# Mutational analysis of a minibinder against SPC25

The target was kinetochore protein SPC25 from Clytia hemisphaerica: MFSATSCDDIDTLITQGQKKQCNFSNWTEQSRDFLLKQKTSRILETQKNQEDMKQIQQETKEFIKISKITEFSNAQANDIKCLSEELVKLKAQSWQKNLLSKTKAEKLEENQNTVKQKSEEVADTEKNVAKHLEKLEKGLSFFEEHLGLKVLSNPDDHLTFKFTKIDEMNQDKEFSFNLAVEGSPGKYTVSDYSVSIPDLEVSVQELNEGNDLKKFICFMRNSFKKSTTVQQ

The starting design was an 84-residue minibinder: DKDKDFDKDDDKDYSDEEVLKISNEFYDEIFEAMQAGDWDKAVDLLTSFIKFLKKHSKDPDLWMGALAVTVNVLLLKKFMEKAL

The two are predicted to dock like this:
């Protein structure tokens, strides 16, 4: 598994690592798109179930109306022959609508159970997502130590990046920006940067085209560094 | 795999080539876990990768790579939470 063979040179291994990081970034983007499509499908299914319920309610209302008509038809002896034929016809129509209403009620109950199951799965997924975020966030302190970069996970879908040791005159000064994924398809957006950054828009476009977060973060650090030397 | 931990070799000096090869193996394993939907395994592997780098490498390029994977996982999890 671990091999120190002389067949692999360092440049090849670095290139392989960079390619693997980029492939991972591309896969996460595809995964986000897939999840959005699943959410849309669930919304459409829910809307259809609501429409079916409204139809069942209307059909039930019509059944009650027909039953009341049938009750009044028994009041007159001379009309019994004609009303008896009409009653048989109305009872047959009532029976057919009752069977249809029963079939739709059974389908609605089945759909309600499916929605309940999916709601429980969604709640379980939310709990697991929150657990995974908390676990990863606890690991972020090592990046501050080794890169001079603090990464904060904000509740509002942003990650905040804070660099220190940029300004030689004040090494504790923080330079920051926010990163999020927005839209469909999901694209990186950058906001709340602490100083104006030349060519930021071009670099964000390159990030979205190439999915190379490492290159972008290095660009941001270098840009913050340049801002301290040019302002003087 | 949860039982695979590099703690035992704390005093071992890895060459730069060995560190890169181990890092590439971590990338592959994390990717496989994510594709399988095994998020607990993927997070454990990523944590193990970060611990490996802490003990055996000060190379900023490797640390930036680990950061990029971590950021992608965090953003995907936030997107999943928002989509629900």

Binder helices 2 and 3 lay against a largely hydrophobic target surface including Leu136, Phe143, Leu147 and Leu159, bordered by Lys135, Asp157 and Lys214. Helix 1 met the target's N-terminal region. All structures and binding outcomes here were computed, and none was measured. Each candidate was compared with the working design, the best so far. Mutations refer to the binder, and their contact partners to the target.

## 1. Positions 6 and 76

Mutating phenylalanine 6 to glutamine and leucine 76 to phenylalanine left predicted affinity essentially unchanged. Loop position 6 had no stable contact either way. On helix 3, Phe76 lost leucine's packing against Ser31 and Arg32, and the pose shifted. Neither mutation was kept.

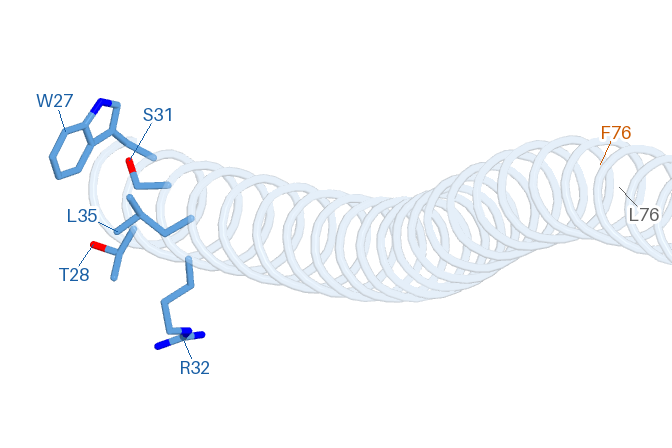
Leucine 76 to phenylalanine near target Ser31 and Arg32, with the old side chain gray, the new one orange and target residues blue. The close-ups each come from a single predicted structure, whose polar contacts are dashed; the text counts only contacts that most of the models share.

## 2. Positions 17 and 22

Glutamate 17 to proline with isoleucine 22 to methionine, both in helix 1, made little difference to computed binding and was discarded. Glu17's contact with Leu13 and Ile22's faint one with Phe2 disappeared, suggesting that neither contributed much.

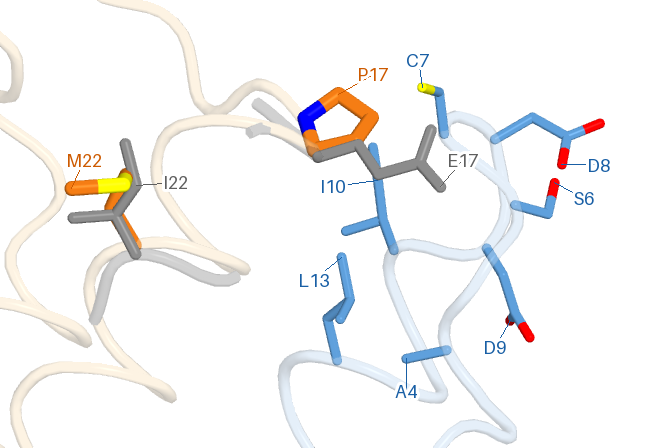
Glutamate 17 to proline and isoleucine 22 to methionine, with target Ile10 and Leu13.

## 3. Positions 24, 35, 61 and 74

Asparagine 24 to tyrosine, glutamine 35 to glycine, aspartate 61 to glutamine and leucine 74 to phenylalanine were together disfavored by the calculation and dropped. No reliable pose emerged, so the cause remained unresolved. The original residues had supplied, respectively, hydrogen bonds to the target backbone, packing on Trp27, a salt bridge to Lys214, and packing on Leu136 and Leu159.

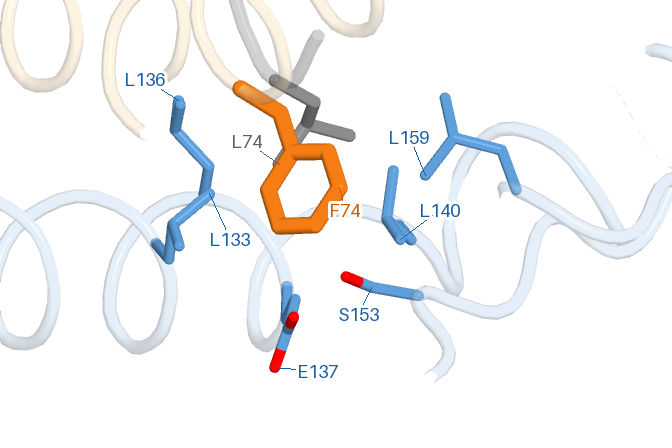
Leucine 74 to phenylalanine, overlaid on the earlier pose, near target Leu136 and Leu159.

## 4. Position 75

With leucine 75 to phenylalanine, predicted affinity held level, and the working design stood. The larger helix 3 side chain retained Leu159, Val181 and Tyr188 and also reached Leu179 and Ala180. These target strands evidently had room for a ring.

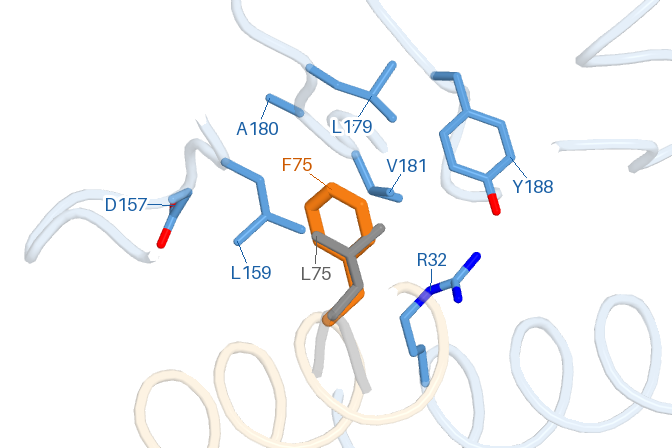
Leucine 75 to phenylalanine, with target Leu159, Leu179, Val181 and Tyr188.

## 5. Position 17

Glutamate 17 to isoleucine scarcely moved computed binding and was not kept. Like proline, isoleucine found no lasting partner, so a hydrophobic side chain apparently offered nothing here.

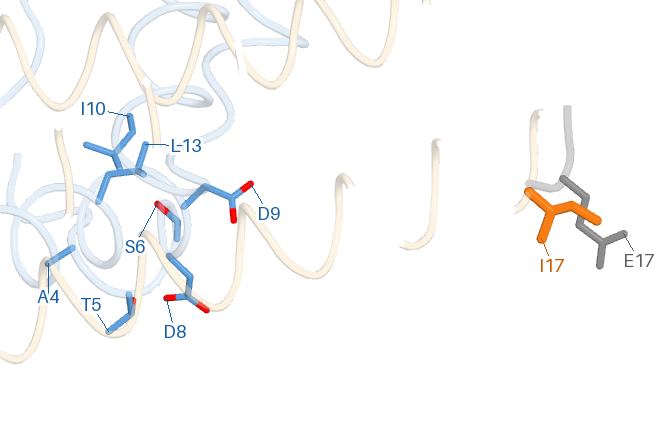
Glutamate 17 to isoleucine near target Ile10 and Leu13.

## 6. Position 79

Phenylalanine 79 to glutamine was predicted to strengthen binding and entered the working design. Late in helix 3, glutamine preserved the packing on Arg32 and added a hydrogen bond to the Val181 backbone, which a phenyl ring cannot form. That bond plausibly helped, as may a new one between the backbone of binder Ala83 and Arg42.

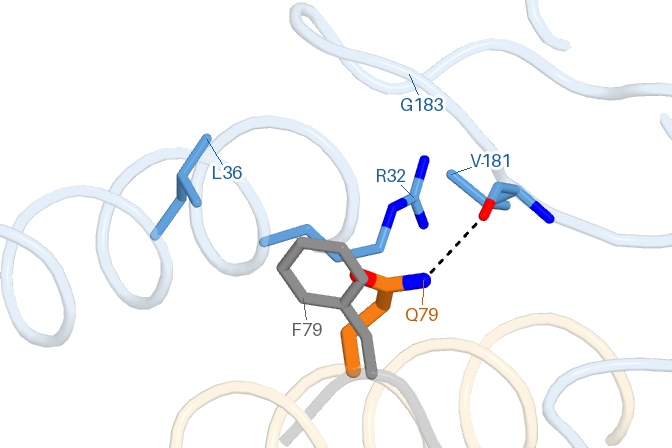
Phenylalanine 79 to glutamine, with target Arg32 and Val181.

## 7. Positions 75 and 77

Predicted affinity rose with leucine 75 to phenylalanine and lysine 77 to isoleucine, and both were carried forward. Phe75 again extended across the strands. Ile77 gave up lysine's Val129 contact and hydrogen bond to His132 but still packed on His132 and Leu133. Since Phe75 alone had been neutral in an earlier background, the benefit may have come from removing a charge beside Leu133, or from the combination.

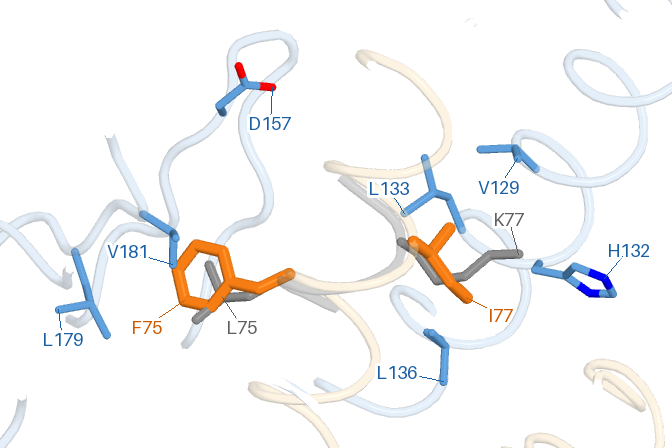
Leucine 75 to phenylalanine and lysine 77 to isoleucine, with target His132, Leu133, Leu179 and Val181.

## 8. Positions 17 and 67

Computed binding went down sharply with glutamate 17 to glutamine and leucine 67 to isoleucine, which were rejected. Ile67, in helix 3, retained Phe143, Leu147 and Leu149 but lost Ile217. The pose shifted, and helix 1 lost contacts with Ile10, Leu13 and Ile14. Because position 17 had tolerated other replacements, a poor fit of the β-branched isoleucine seemed the likelier cause.

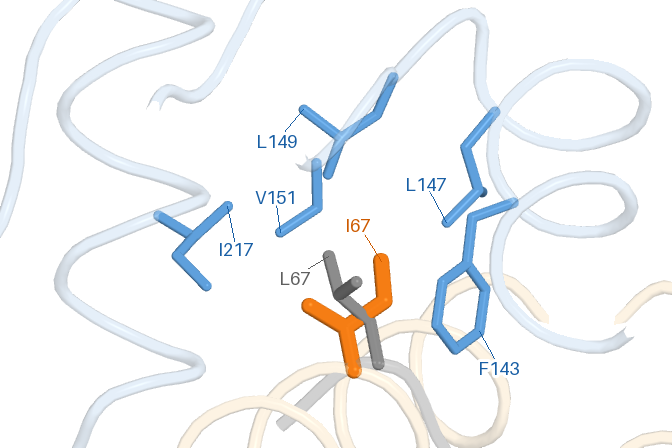
Leucine 67 to isoleucine, with target Phe143, Leu147, Leu149 and Ile217.

## 9. Positions 54 and 74

Lysine 54 to aspartate with leucine 74 to tyrosine was favored by the calculation and became the working design. On helix 2, lysine had only grazed the target, whereas Asp54 packed on Phe142 and hydrogen-bonded to His146, despite the like charge of nearby Glu145. Tyr74 kept Leu159 and exchanged Leu136 and Leu140 for Leu133 and Ser153, a mixed surface that could suit a ring bearing a hydroxyl. Binder Lys78 meanwhile traded its hydrogen bonds for a salt bridge to Asp157. The mutations' separate contributions were unknown.

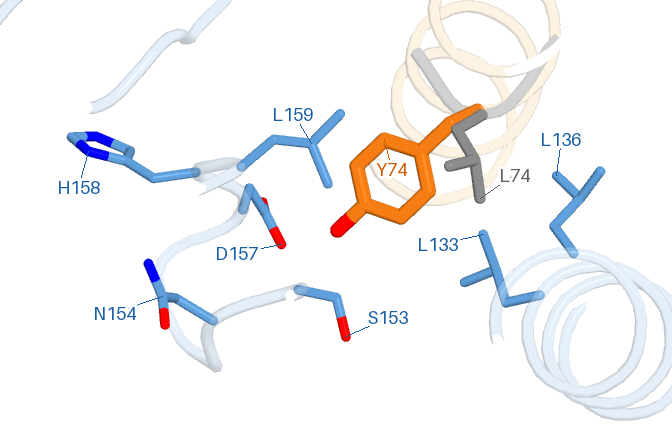
Leucine 74 to tyrosine, with target Leu133, Ser153 and Leu159.

## 10. Positions 31, 46, 63 and 82

Predicted affinity fell for a candidate combining phenylalanine 31 to tyrosine, leucine 46 to methionine, tryptophan 63 to phenylalanine and lysine 82 to alanine, and none was kept. Tyr31 preserved its contacts, and Met46 lost only a marginal one. On helix 3, the smaller Phe63 no longer reached Phe142 or Phe143, and Ala82 could not form the salt bridge to Asp157. Either loss could have been responsible.

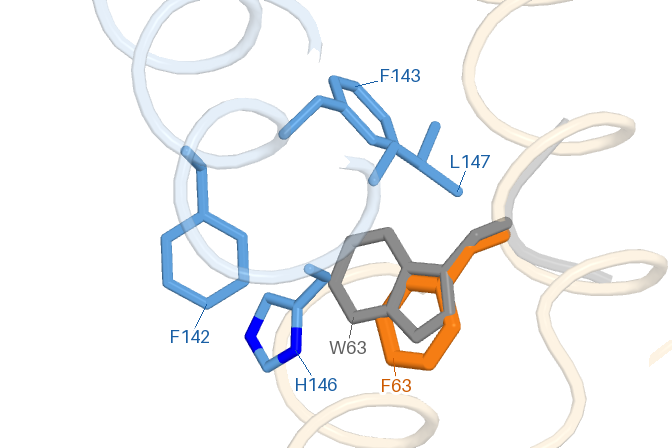
Tryptophan 63 to phenylalanine, with target Phe142, Phe143, His146 and Leu147.

## 11. Positions 28, 66, 68 and 76

Aspartate 28 to tyrosine, alanine 66 to glutamate, alanine 68 to glutamate and leucine 76 to phenylalanine were predicted to weaken binding greatly and were abandoned. The complex could not be modelled with confidence. Asp28 had formed a salt bridge with Lys20, Ala66 had packed on Phe143, and Ala68 had lain near Leu213. Placing carboxylates against those hydrophobic residues may have been costly, although no mutation was isolated.

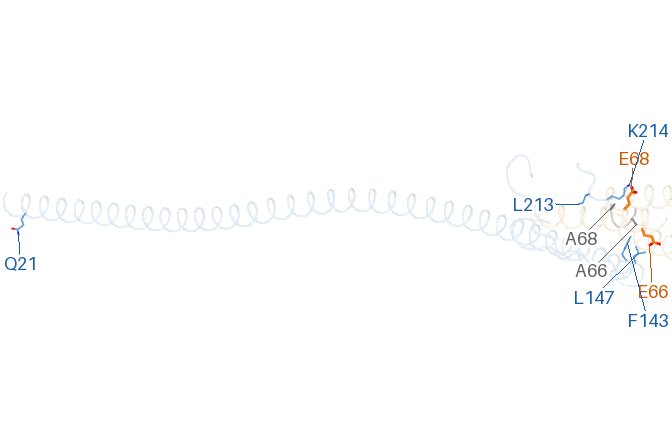
Alanines 66 and 68 to glutamate, near target Phe143, Leu213 and Lys214.

## 12. Positions 50, 65, 70 and 72

With isoleucine 50 to leucine, glycine 65 to aspartate, threonine 70 to valine and asparagine 72 to lysine, computed binding went up, and all were adopted. Leu50 added Gly139 to its contacts with Phe142 and Phe143. Asp65 formed a salt bridge with Lys214, and Val70 offered Phe143 a wholly nonpolar side chain. Lys72 left Phe24, Ser25, Thr28 and Tyr188 to pack on Leu213 and hydrogen-bond to the Asn211 backbone. Any of these changes could have helped.

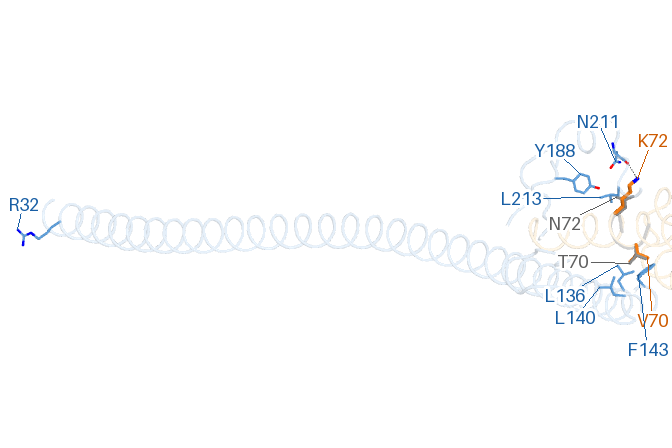
Asparagine 72 to lysine and threonine 70 to valine, with target Phe143, Asn211 and Leu213.

## 13. Positions 40, 54, 67 and 79

The calculation disfavored aspartate 40 to lysine, aspartate 54 to lysine, leucine 67 to alanine and glutamine 79 to arginine, so the working design was retained. On helix 2, Lys40 lost the salt bridge to Lys131 and hydrogen bond to His132, while Lys54 lost the bond to His146. Ala67 was too short to reach Leu147 or Ile217. These losses apparently outweighed Arg79's hydrogen bonds to the backbone of Val181 and Gly183, residues that Gln79 by then only brushed.

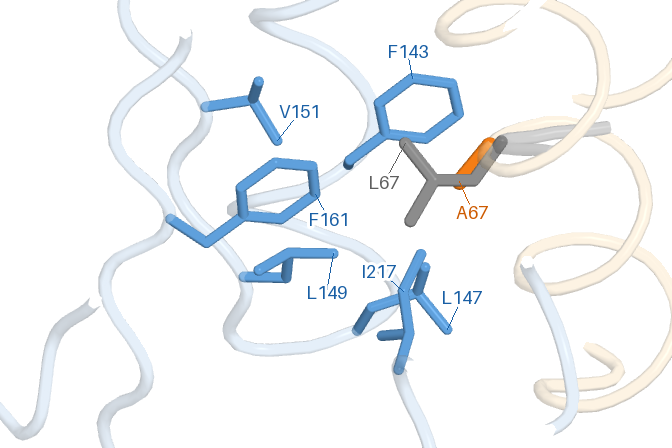
Leucine 67 to alanine, with target Phe143, Leu147 and Ile217.

## 14. Positions 43, 57, 68 and 81

Valine 43 to tryptophan, serine 57 to leucine, alanine 68 to phenylalanine and glutamate 81 to isoleucine brought a steep fall in predicted affinity and were discarded. No dependable pose was obtained. Val43 had fitted against His132, Lys135 and Leu136, and Ala68 had faced Leu213 and Lys214, so crowding by the new rings was one possible explanation.

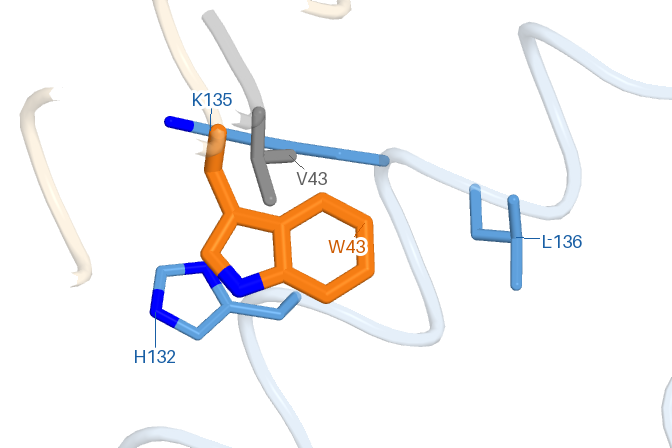
Valine 43 to tryptophan, with target His132, Lys135 and Leu136.

## 15. Positions 39 and 83

Computed binding stayed about the same with tryptophan 39 to phenylalanine and alanine 83 to serine, and neither was kept. Phe39 packed on His132, which tryptophan had only skimmed, while position 83 remained without a stable partner.

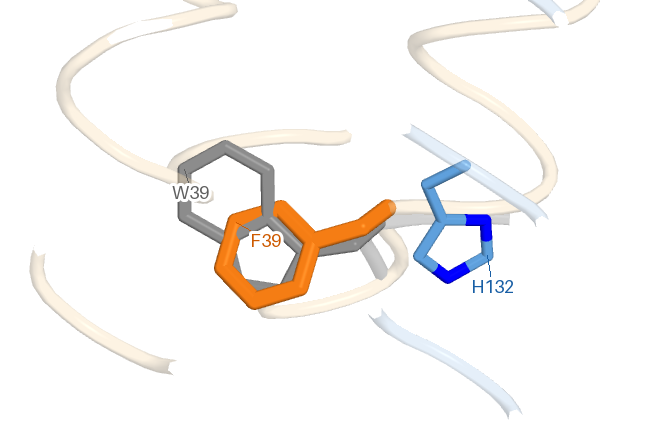
Tryptophan 39 to phenylalanine beside target His132.

## The resulting interface

Candidate 12 was the best overall, with predicted binding far stronger than at the start: DKDKDFDKDDDKDYSDEEVLKISNEFYDEIFEAMQAGDWDKAVDLLTSFLKFLDKHSKDPDLWMDALAVVVKVYFLIKQMEKAL

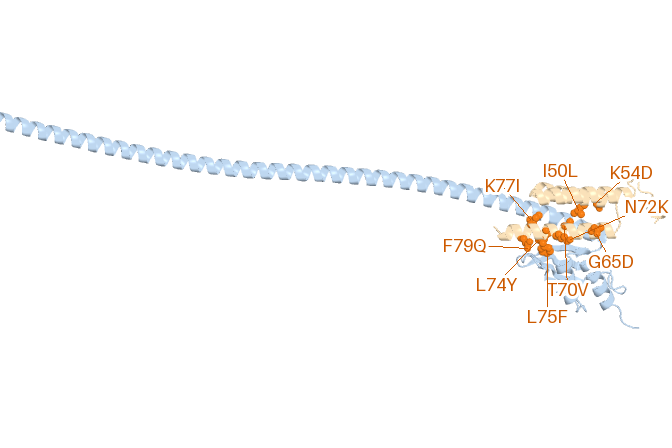
The final complex, with the target pale blue, the binder pale orange and side chains differing from the start as orange spheres.

Binder helices 2 and 3 carried the confidently modelled interface, without steady contacts from helix 1. Although most mutations were tested in groups, the predictions favored a hydrophobic core of binder Leu50, Trp63, Met64, Leu67 and Val70 over target Phe142, Phe143, Leu147 and Ile217. Binder Val71, Tyr74 and Phe75 covered target Leu159, and Ile77 met Leu133.

Around this core, the favored designs had acids at binder positions 40, 44, 61 and 65 facing target Lys131, Lys135 and Lys214, and lysines at 78 and 82 facing Asp157. They also had polar side chains at 54, 72 and 79. The predictions argued against shortening or β-branching at 67, a smaller ring at 63 and removal of the salt bridges. More tentatively, they disfavored bulk at 43 and 68 and charge at 66 and 68.